The target is an HMA (heavy-metal-associated) domain-containing protein from Rhodothermales, and the sequence used may be a single domain of it. The site spans several strands and their neighbouring loops, and the binder is an antibody Fv.

Target sequence: MDTQTPDTLRFGIEGMTCGGCVASATRALERTPGVTVEQLTLDGPAIVRLADGADQNTVRGAVEGAGFQAVFDAE

Starting Fv: VH: EVQLVESGGGLVQPGRSLKLSCLASGSTSRIGSMKWIRQAPGKGLEWVASINSDGSKTYYADTVKGRFTISRDNARNTLYLQMTSLRSEDTALYYCAAKVFSLYEGSKEFWGPGTVVTVSS VL: EIVLTQSPTTMAASPGEKVTLNCLASSSVDIITWYQQKSGASPKLWIYGTSNLASGVPNRFSGSGSGTSYSLAISSMEAEDVATYYCLHIGENEQQTFGAGTKLELK

Predicted complex (target, then binder):
Amino acid sequence: MDTQTPDTLRFGIEGMTCGGCVASATRALERTPGVTVEQLTLDGPAIVRLADGADQNTVRGAVEGAGFQAVFDAE
Amino acid sequence: EVQLVESGGGLVQPGRSLKLSCLASGSTSRIGSMKWIRQAPGKGLEWVASINSDGSKTYYADTVKGRFTISRDNARNTLYLQMTSLRSEDTALYYCAAKVFSLYEGSKEFWGPGTVVTVSS
Amino acid sequence: EIVLTQSPTTMAASPGEKVTLNCLASSSVDIITWYQQKSGASPKLWIYGTSNLASGVPNRFSGSGSGTSYSLAISSMEAEDVATYYCLHIGENEQQTFGAGTKLELK
Repeated sequence: MDTQTPDTLRFGIEGMTCGGCVASATRALERTPGVTVEQLTLDGPAIVRLADGADQNTVRGAVEGAGFQAVFDAE
Repeated sequence: EVQLVESGGGLVQPGRSLKLSCLASGSTSRIGSMKWIRQAPGKGLEWVASINSDGSKTYYADTVKGRFTISRDNARNTLYLQMTSLRSEDTALYYCAAKVFSLYEGSKEFWGPGTVVTVSS
Repeated sequence: EIVLTQSPTTMAASPGEKVTLNCLASSSVDIITWYQQKSGASPKLWIYGTSNLASGVPNRFSGSGSGTSYSLAISSMEAEDVATYYCLHIGENEQQTFGAGTKLELK
């Protein structure tokens, strides 16, 4: 993998049952240092790009702070 | 692909208890929320209860609140429904359903074949 | 507390006909989900987020609506579309309400 390619993380988000929920989760992730939202739709996979030491726990914290739950691959 | 198989249904008298189980197998690492839905004979679908992926949040229909308890054991890939104070109105086929996240496609939802609960004198 | 009223209760259609199934909410809702249930089988998620087809759903199906009025449409009826279709709303505190269903039959 090219060392210039940013790390991406694919995950699910639970609790998004409303029209504004995608916007709220997107806002929470985008304001999080080192996290850029590549894709976030209702029931689709969420995809973020990670930089500056951000990792899975960073993403979990942002999503949970918005009132939702992030779901990651167990391995 | 996830397979769900419910068990624990049966014929019981009103006022008694039953515990339903739903075993998930296959590609279970991305199972998120799970729920119980029931269908009385010849009737439509009725939501019973839901639980989020880590079990920290549970939700119930008003018709079962206080009598039914949903729980999950993620180490065993099993969803439970503890039913108490059963009534004839609880007679139904009980389905287990699970939302499964795909890392590359939209989310999928899998359902089991259901387990029959009959509450009758 | 939302009530979903599906109409018609039963509908018959010939192969090739356009079919429209309706779901009316008692007050404004943001999203309606649709399920298909064939006789003797478990329900399947069919349409989510009002208009998005679930995996494996044929493109002849579509979902639309806003406010209180939502619909599922089939542009050209096929024999395999015979089933009961349920709409679902998920509200506050994850409260979930199904409509009573529309049974779609082959004429």

All structures and binding outcomes here are computed predictions, not measurements. Numbering is sequential along each chain, and binder residues are marked VH or VL.

In the starting model, VH S33 and S53 hydrogen-bond to target E14, while CDR-H2 also engages target Q69. VH F101 lies over target G12, I13, E14 and V71. Salt bridges join VH R30 to target D73 and VH K99 to target D43. VL covers the target loops around C18 and L42. Each mutant is built on the best design so far, called the template.

## Mutant 1: VL G49L

Benchmarked against the template, the VL G49L mutant ranks far lower for predicted binding. VL G49, in CDR-L2, only grazes target L42, and with leucine there the Fv cannot be placed reliably. A hydrophobic partner for target L42 looks reasonable, but there may be no room for a branched side chain.

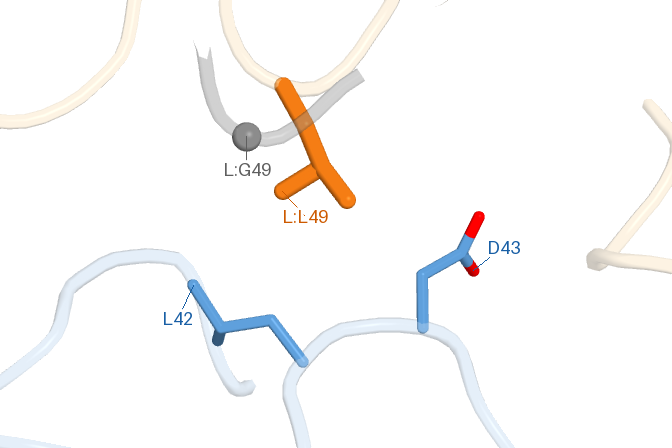
VL G49L near target L42 and D43, with the old residue in gray, the new in orange and the target in blue. In every panel, a dashed line is a polar contact in that particular model; only those that persist from model to model count as bonds in the text.

## Mutant 2: VH S33N and VL I31S

Compared with the template, the Fv carrying VH S33N and VL I31S shows a large loss of predicted affinity. VH S33 in CDR-H1 bonds to target E14 through its backbone, and VL I31 in CDR-L1 rests against target C18 and L42. The mutant has no dependable binding geometry. Serine may give up useful hydrophobic contact, but the two replacements cannot be judged separately.

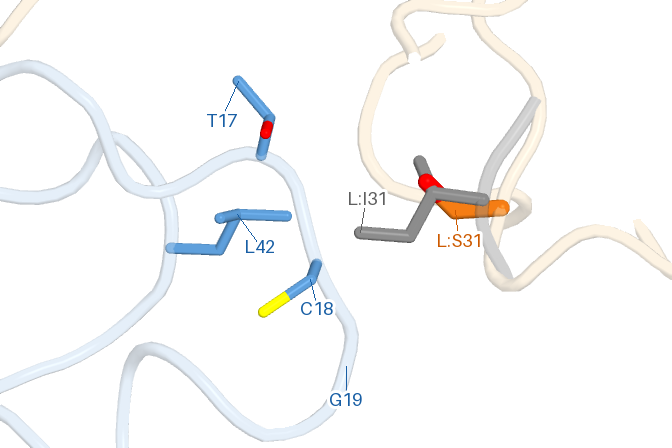
VL I31S laid onto the template's pose, with target T17, C18, G19 and L42.

## Mutant 3: VL E92D

If VL E92D is tested, it is expected to come out about level with the template. The CDR-L3 glutamate makes no consistent contact, and the shorter aspartate just reaches target T17. Keeping the charge at a peripheral position apparently changes little, and the replacement is not kept.

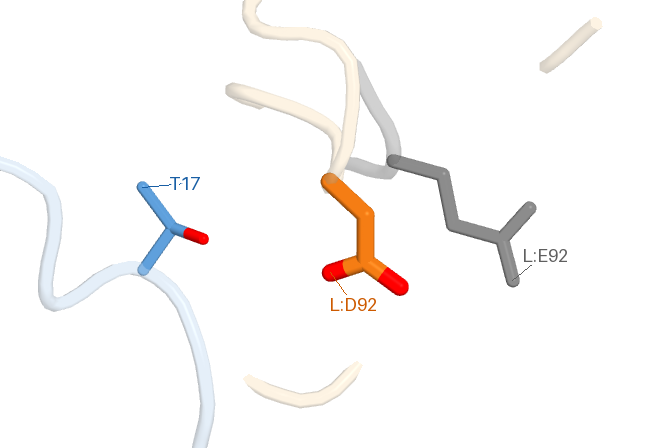
VL E92D beside target T17.

## Mutant 4: VH R30S and VL I31D

Introducing VH R30S and VL I31D sharply decreases predicted affinity. The first removes the CDR-H1 arginine that pairs with target D73. The second puts a carboxylate where isoleucine meets target C18 and L42. No trustworthy pose emerges, and the cause could be the missing salt bridge, a charge against a nonpolar patch, or both.

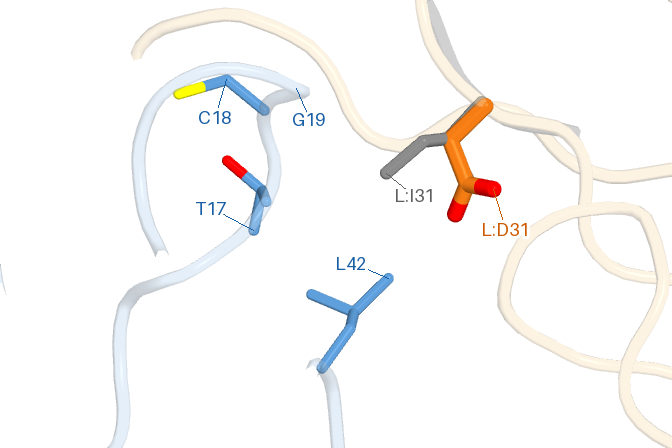
VL I31D laid onto the template's pose, with target T17, C18, G19 and L42.

## Mutant 5: VH S107R

Set against the template, VH S107R ranks much lower for computed binding. This CDR-H3 serine sits against target D43 and hydrogen-bonds to its backbone through both main chain and side chain. With arginine, the placement of the Fv becomes uncertain. Although target D43 is acidic, such a close backbone approach probably cannot accommodate a long side chain.

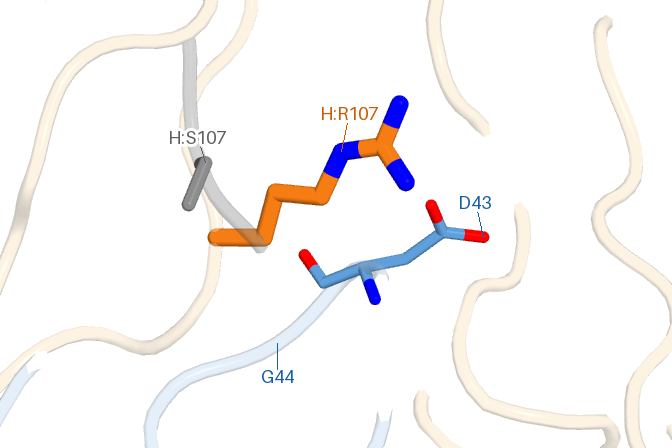
VH S107R with target D43 and G44.

## Mutant 6: VH E105L

In comparison to the template, the Fv with VH E105L shows a loss of modelled affinity. The CDR-H3 glutamate only brushes target P45, and the leucine mutant gives no reliable pose. So faint a contact does not explain the loss. The starting Fv remains the template.

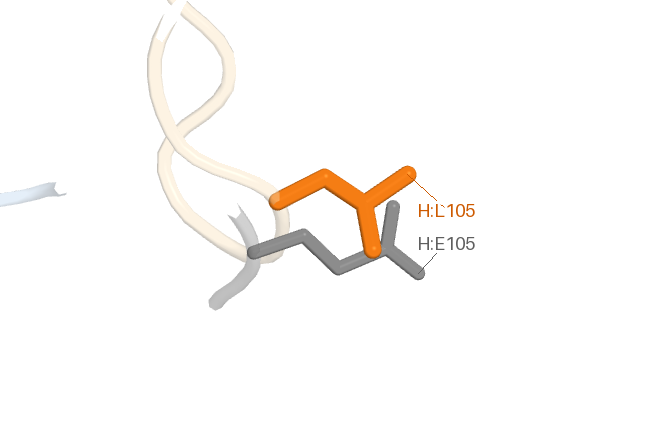
VH E105L, with no target residue close enough to be drawn.

## Mutant 7: VH L103R

If tested, VH L103R is predicted to come out ahead of the template. The CDR-H3 leucine lies against target R10 and bonds to it through the backbone. With arginine the pose shifts, and the backbone bonds to target D73 instead. VH R30 gains packing with target D73, VH Y59 with target T17, and VH S107 with target P45. VH N52 and D54 lose their bonds to target Q69, and VH Y104 eases off target R10.

A positive side chain plausibly prefers the target's acidic C-terminal stretch to its R10, although the new arginine forms no salt bridge. This mutant becomes the template.

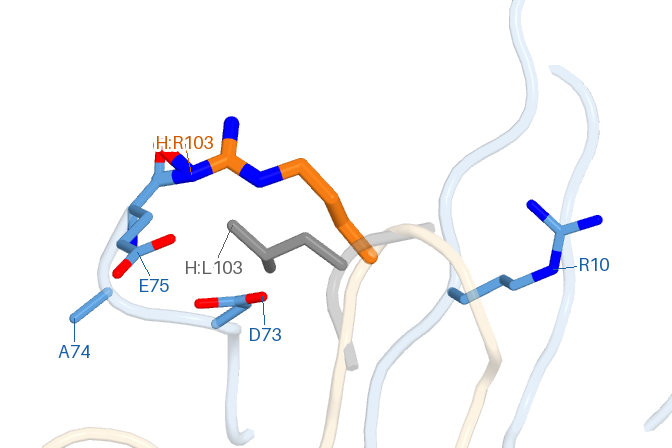
VH L103R with target R10, D73, A74 and E75, the old binder laid onto the new pose.

## Mutant 8: VH Y104W

Introducing VH Y104W leaves predicted affinity essentially unchanged. Either aromatic ring at this CDR-H3 position only skims target R10, so the larger one seems to find nothing more to cover. Tyrosine stays.

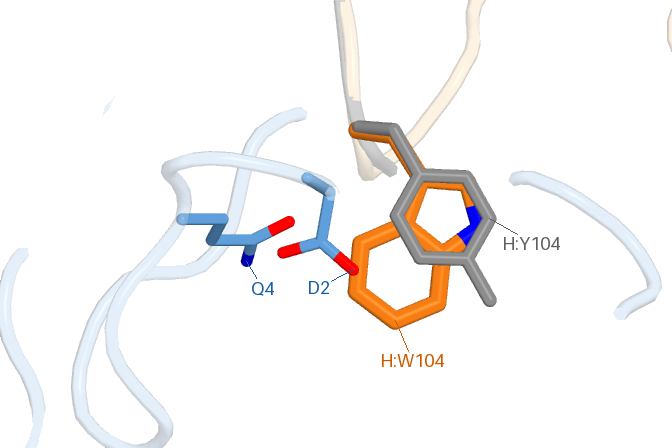
VH Y104W with target D2 and Q4.

## Mutant 9: VH S29G

Benchmarked against the template, VH S29G ranks higher for predicted binding. This CDR-H1 position merely trades a faint contact with target A74 for one with target D73. The larger change is next door, where VH R30 gives up its salt bridge to target D73, settles against target V71 and F72, and hydrogen-bonds to the latter's backbone. Glycine's backbone freedom may allow this rearrangement. VH S29G joins the template.

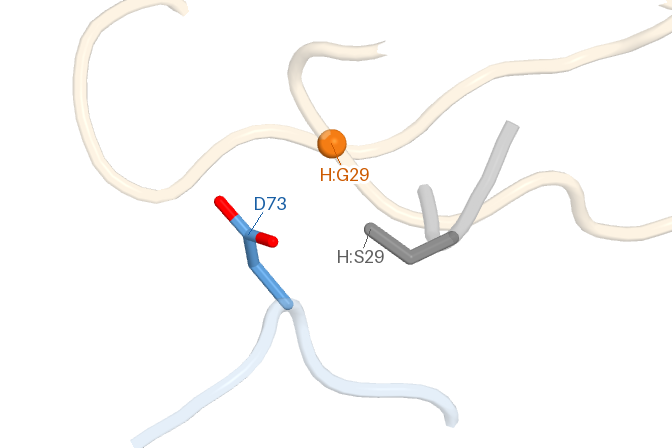
VH S29G near target D73, the old binder laid onto the new pose.

## Mutant 10: VH Y104H and VL I90V

Relative to the template, the Fv carrying VH Y104H and VL I90V loses predicted affinity. VH Y104 lightly contacts target Q4 and R10, whereas histidine has no steady partner. In CDR-L3, VL I90 grazes target L42 and D43, and valine reaches only the former. VH R103 also loses packing against target D73. Both side chains shrink, which may loosen the fit, but neither can be blamed alone.

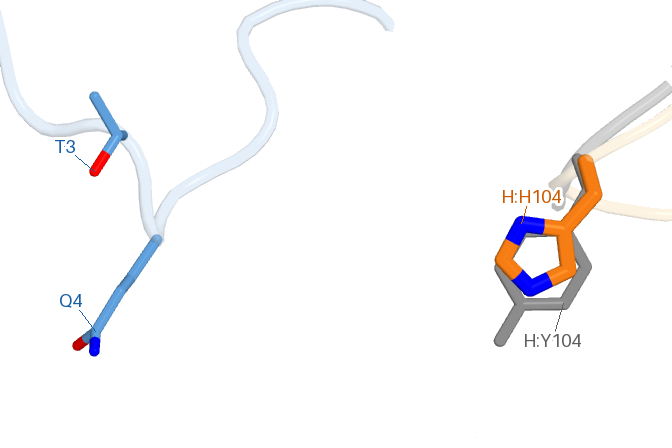
VH Y104H with target T3 and Q4.

## Mutant 11: VH G29S and VL E92K

If VH G29S and VL E92K are tested together, they are expected to fall behind the template. With serine restored, VH R30 leaves target V71 and F72 and resumes its salt bridge with target D73. VL E92 by now lies against target C18 and bonds to the backbone of target G19, while lysine only brushes target T17. Mutant 9 suggests that losing the glycine contributes, and the lysine's share is unknown.

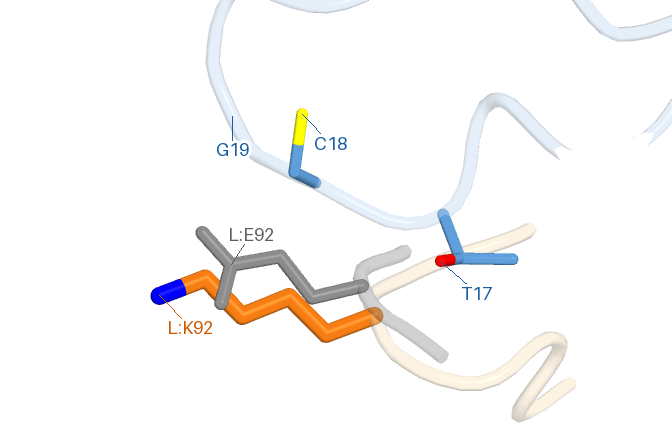
VL E92K with target T17, C18 and G19.

## Mutant 12: VH E105W

Introducing VH E105W increases computed affinity. Glutamate and tryptophan both make only marginal contact with target R10, but VH D54 regains its hydrogen bond to target Q69 and the VH R103 backbone gains one to target R10. The benefit may be indirect, through the shape of CDR-H3. Hydrophobicity alone is an unlikely reason, since leucine here sets the starting Fv back. VH E105W is carried forward.

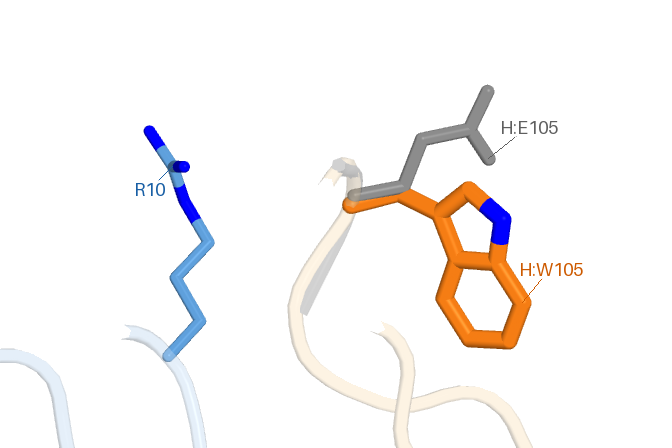
VH E105W beside target R10.

## Mutant 13: VH G29R

Against the template, VH G29R ranks far lower for modelled binding. The arginine scarcely reaches target E75, and the pose moves. Packing is lost between VH R30 and target V71, VH Y59 and target T17, and VH S107 and target P45. Contacts resembling the starting pose appear: VH R103 with target R10, VH S107 with the target D43 backbone, and VL I31 with target C18. As glycine also beats serine, this position probably needs smallness or flexibility more than a complementary charge.

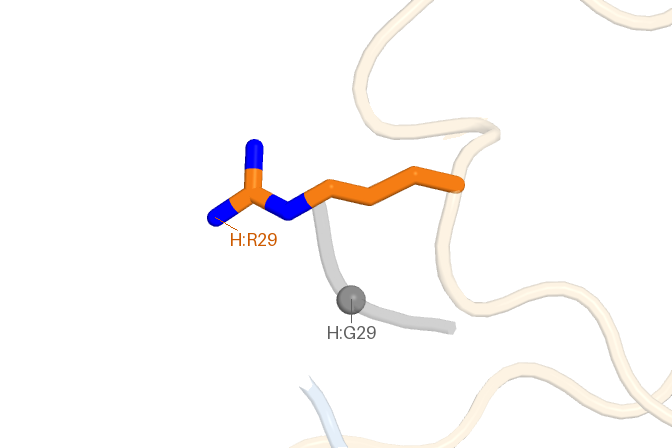
VH G29R, the old binder laid onto the new pose, with no target residue near enough to draw.

## Mutant 14: VH S33M and VL E94A

Compared with the template, the Fv carrying VH S33M and VL E94A shows a gain in predicted affinity. VH M33 keeps the backbone bond to target E14, and VL A94 in CDR-L3 grazes target T17 just as the glutamate does. Elsewhere, VH R103 comes to rest against target E75, and VL N52 bonds to target Q39. Shedding a negative charge may suit an acidic target, but the local contacts do not explain the gain or show which replacement supplies it. Both enter the template.

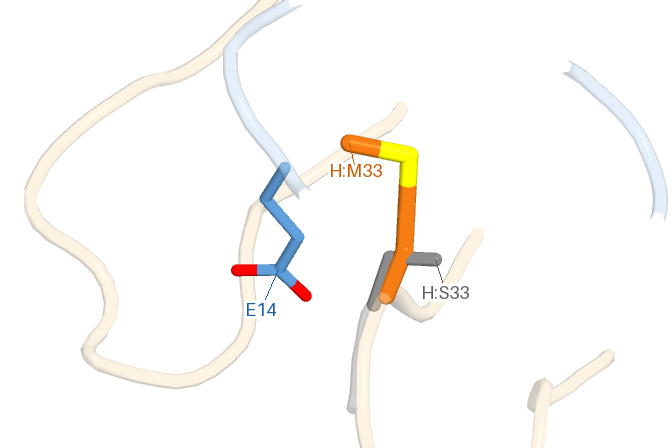
VH S33M beside target E14.

## Mutant 15: VH M33R

If VH M33R is tested, it is predicted to trail the template. Arginine retains the backbone bond to target E14, leans against that residue and adds a hydrogen bond to the target I13 backbone. VH R30 also gains packing with target D73. However, VL N52 loses its bond to target Q39, and VL I90 its packing with target L42. The extra VH contacts seem to come at the expense of the VL fit, and methionine stays.

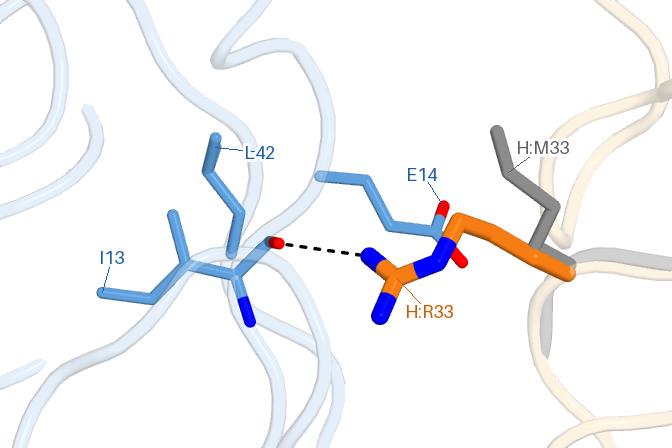
VH M33R with target I13, E14 and L42.

## Mutant 16: VL Y48N

Introducing VL Y48N greatly decreases predicted affinity. This framework tyrosine spreads across target D43, G44 and P45 and hydrogen-bonds to target Q39. Asparagine contacts target L42 and D43 instead, bonding to the latter, and the pose changes. VH D54 loses its bond to target Q69, VH K99 its bond to the target D43 backbone, and VH Y59 its packing with target T17. New contacts from VH R103, VH S107 and VL D30 do not compensate. The broad ring probably helps set the orientation of the whole Fv.

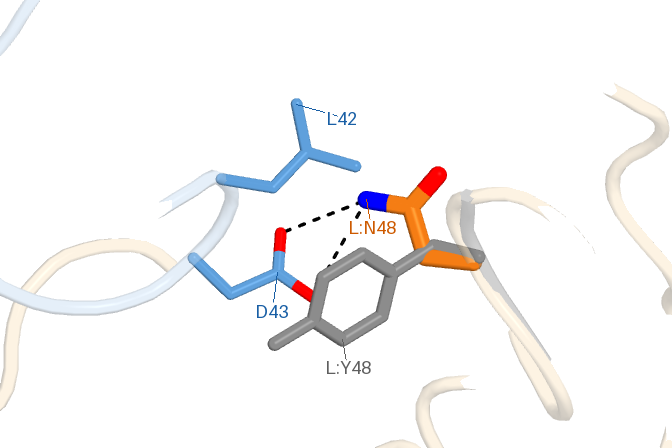
VL Y48N with target L42 and D43, the old binder laid onto the new pose.

## Mutant 17: VH G106S

Benchmarked against the template, VH G106S ranks far lower for predicted binding. The CDR-H3 glycine skims target R10 and P45, while serine skims target D43, G44 and P45 in an altered pose. VH F101 gains contact with target E14, and VH W105 bonds to the target R10 backbone. VH R30, however, exchanges its hold on target V71 and F72 for the salt bridge to target D73. The loop may need a conformation or clearance that glycine allows, and the replacement is dropped.

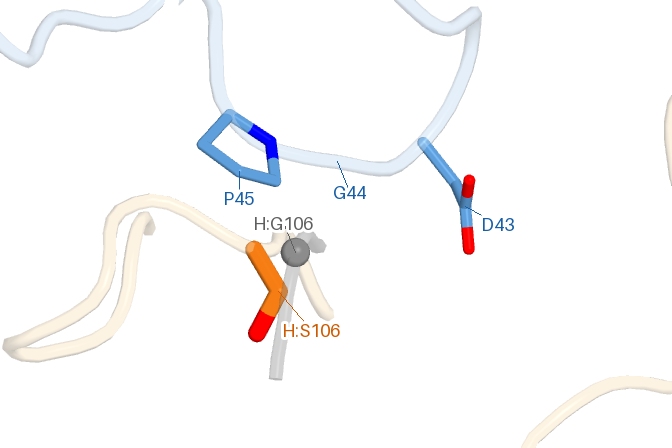
VH G106S with target D43, G44 and P45, the old binder laid onto the new pose.

## The resulting design

The best design is mutant 14, which carries VH S29G, S33M, L103R and E105W, plus VL E94A. Its predicted binding is far better than that of the starting Fv, and its interface is modelled with confidence.

Final Fv: VH: EVQLVESGGGLVQPGRSLKLSCLASGSTGRIGMMKWIRQAPGKGLEWVASINSDGSKTYYADTVKGRFTISRDNARNTLYLQMTSLRSEDTALYYCAAKVFSRYWGSKEFWGPGTVVTVSS VL: EIVLTQSPTTMAASPGEKVTLNCLASSSVDIITWYQQKSGASPKLWIYGTSNLASGVPNRFSGSGSGTSYSLAISSMEAEDVATYYCLHIGENAQQTFGAGTKLELK

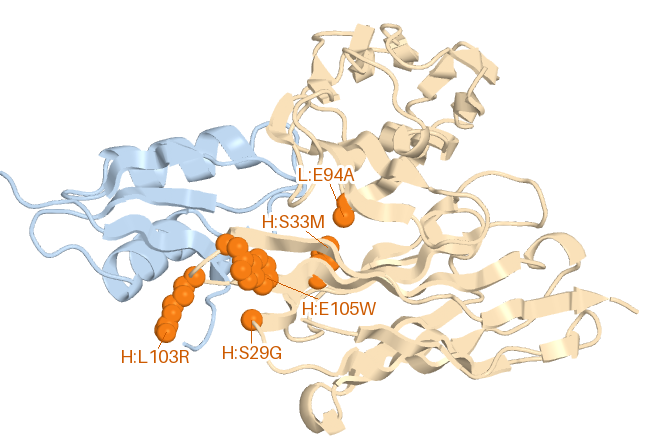
The final complex, with the target pale blue, the binder pale orange and the side chains that differ from the start as orange spheres.

## What the target asks of a binder

The predictions favor an Fv that covers the target's strands with VH and holds the target loop from L42 to P45 with VL and CDR-H3. On the strands, aromatic VH F101 covers target F11, G12 and V71. Polar VH N52, S53 and D54 and the VH M33 backbone satisfy target E14 and Q69. Nearby, VH Y59 and the VL N93 backbone hold target T17. Apart from VH position 33, none of these is varied, so their roles rest on the modelled structure.

At the target's L42 loop, the predictions favor tyrosine at VL 48, glycine at VL 49 and a small serine at VH 107. VL T33 and VH K99 supply hydrogen bonds to target D43. Nonpolar VL I31 and I90 appear to suit target L42, though both are only replaced in double mutants.

Toward the target's C-terminus, the favored arrangement has arginine at VH 103 and glycine at VH 29, with VH R30 lying along target V71 and F72. Tryptophan at VH 105 and glycine at VH 106 are preferred despite little direct contact, and VH 104 accepts tyrosine or tryptophan.

The predictions argue against enlarging these glycines, shrinking VL Y48, or adding arginine simply because the target is acidic. Arginine improves predicted binding at VH 103, but lowers it at VH 33 and lowers it sharply at VH 29 and VH 107.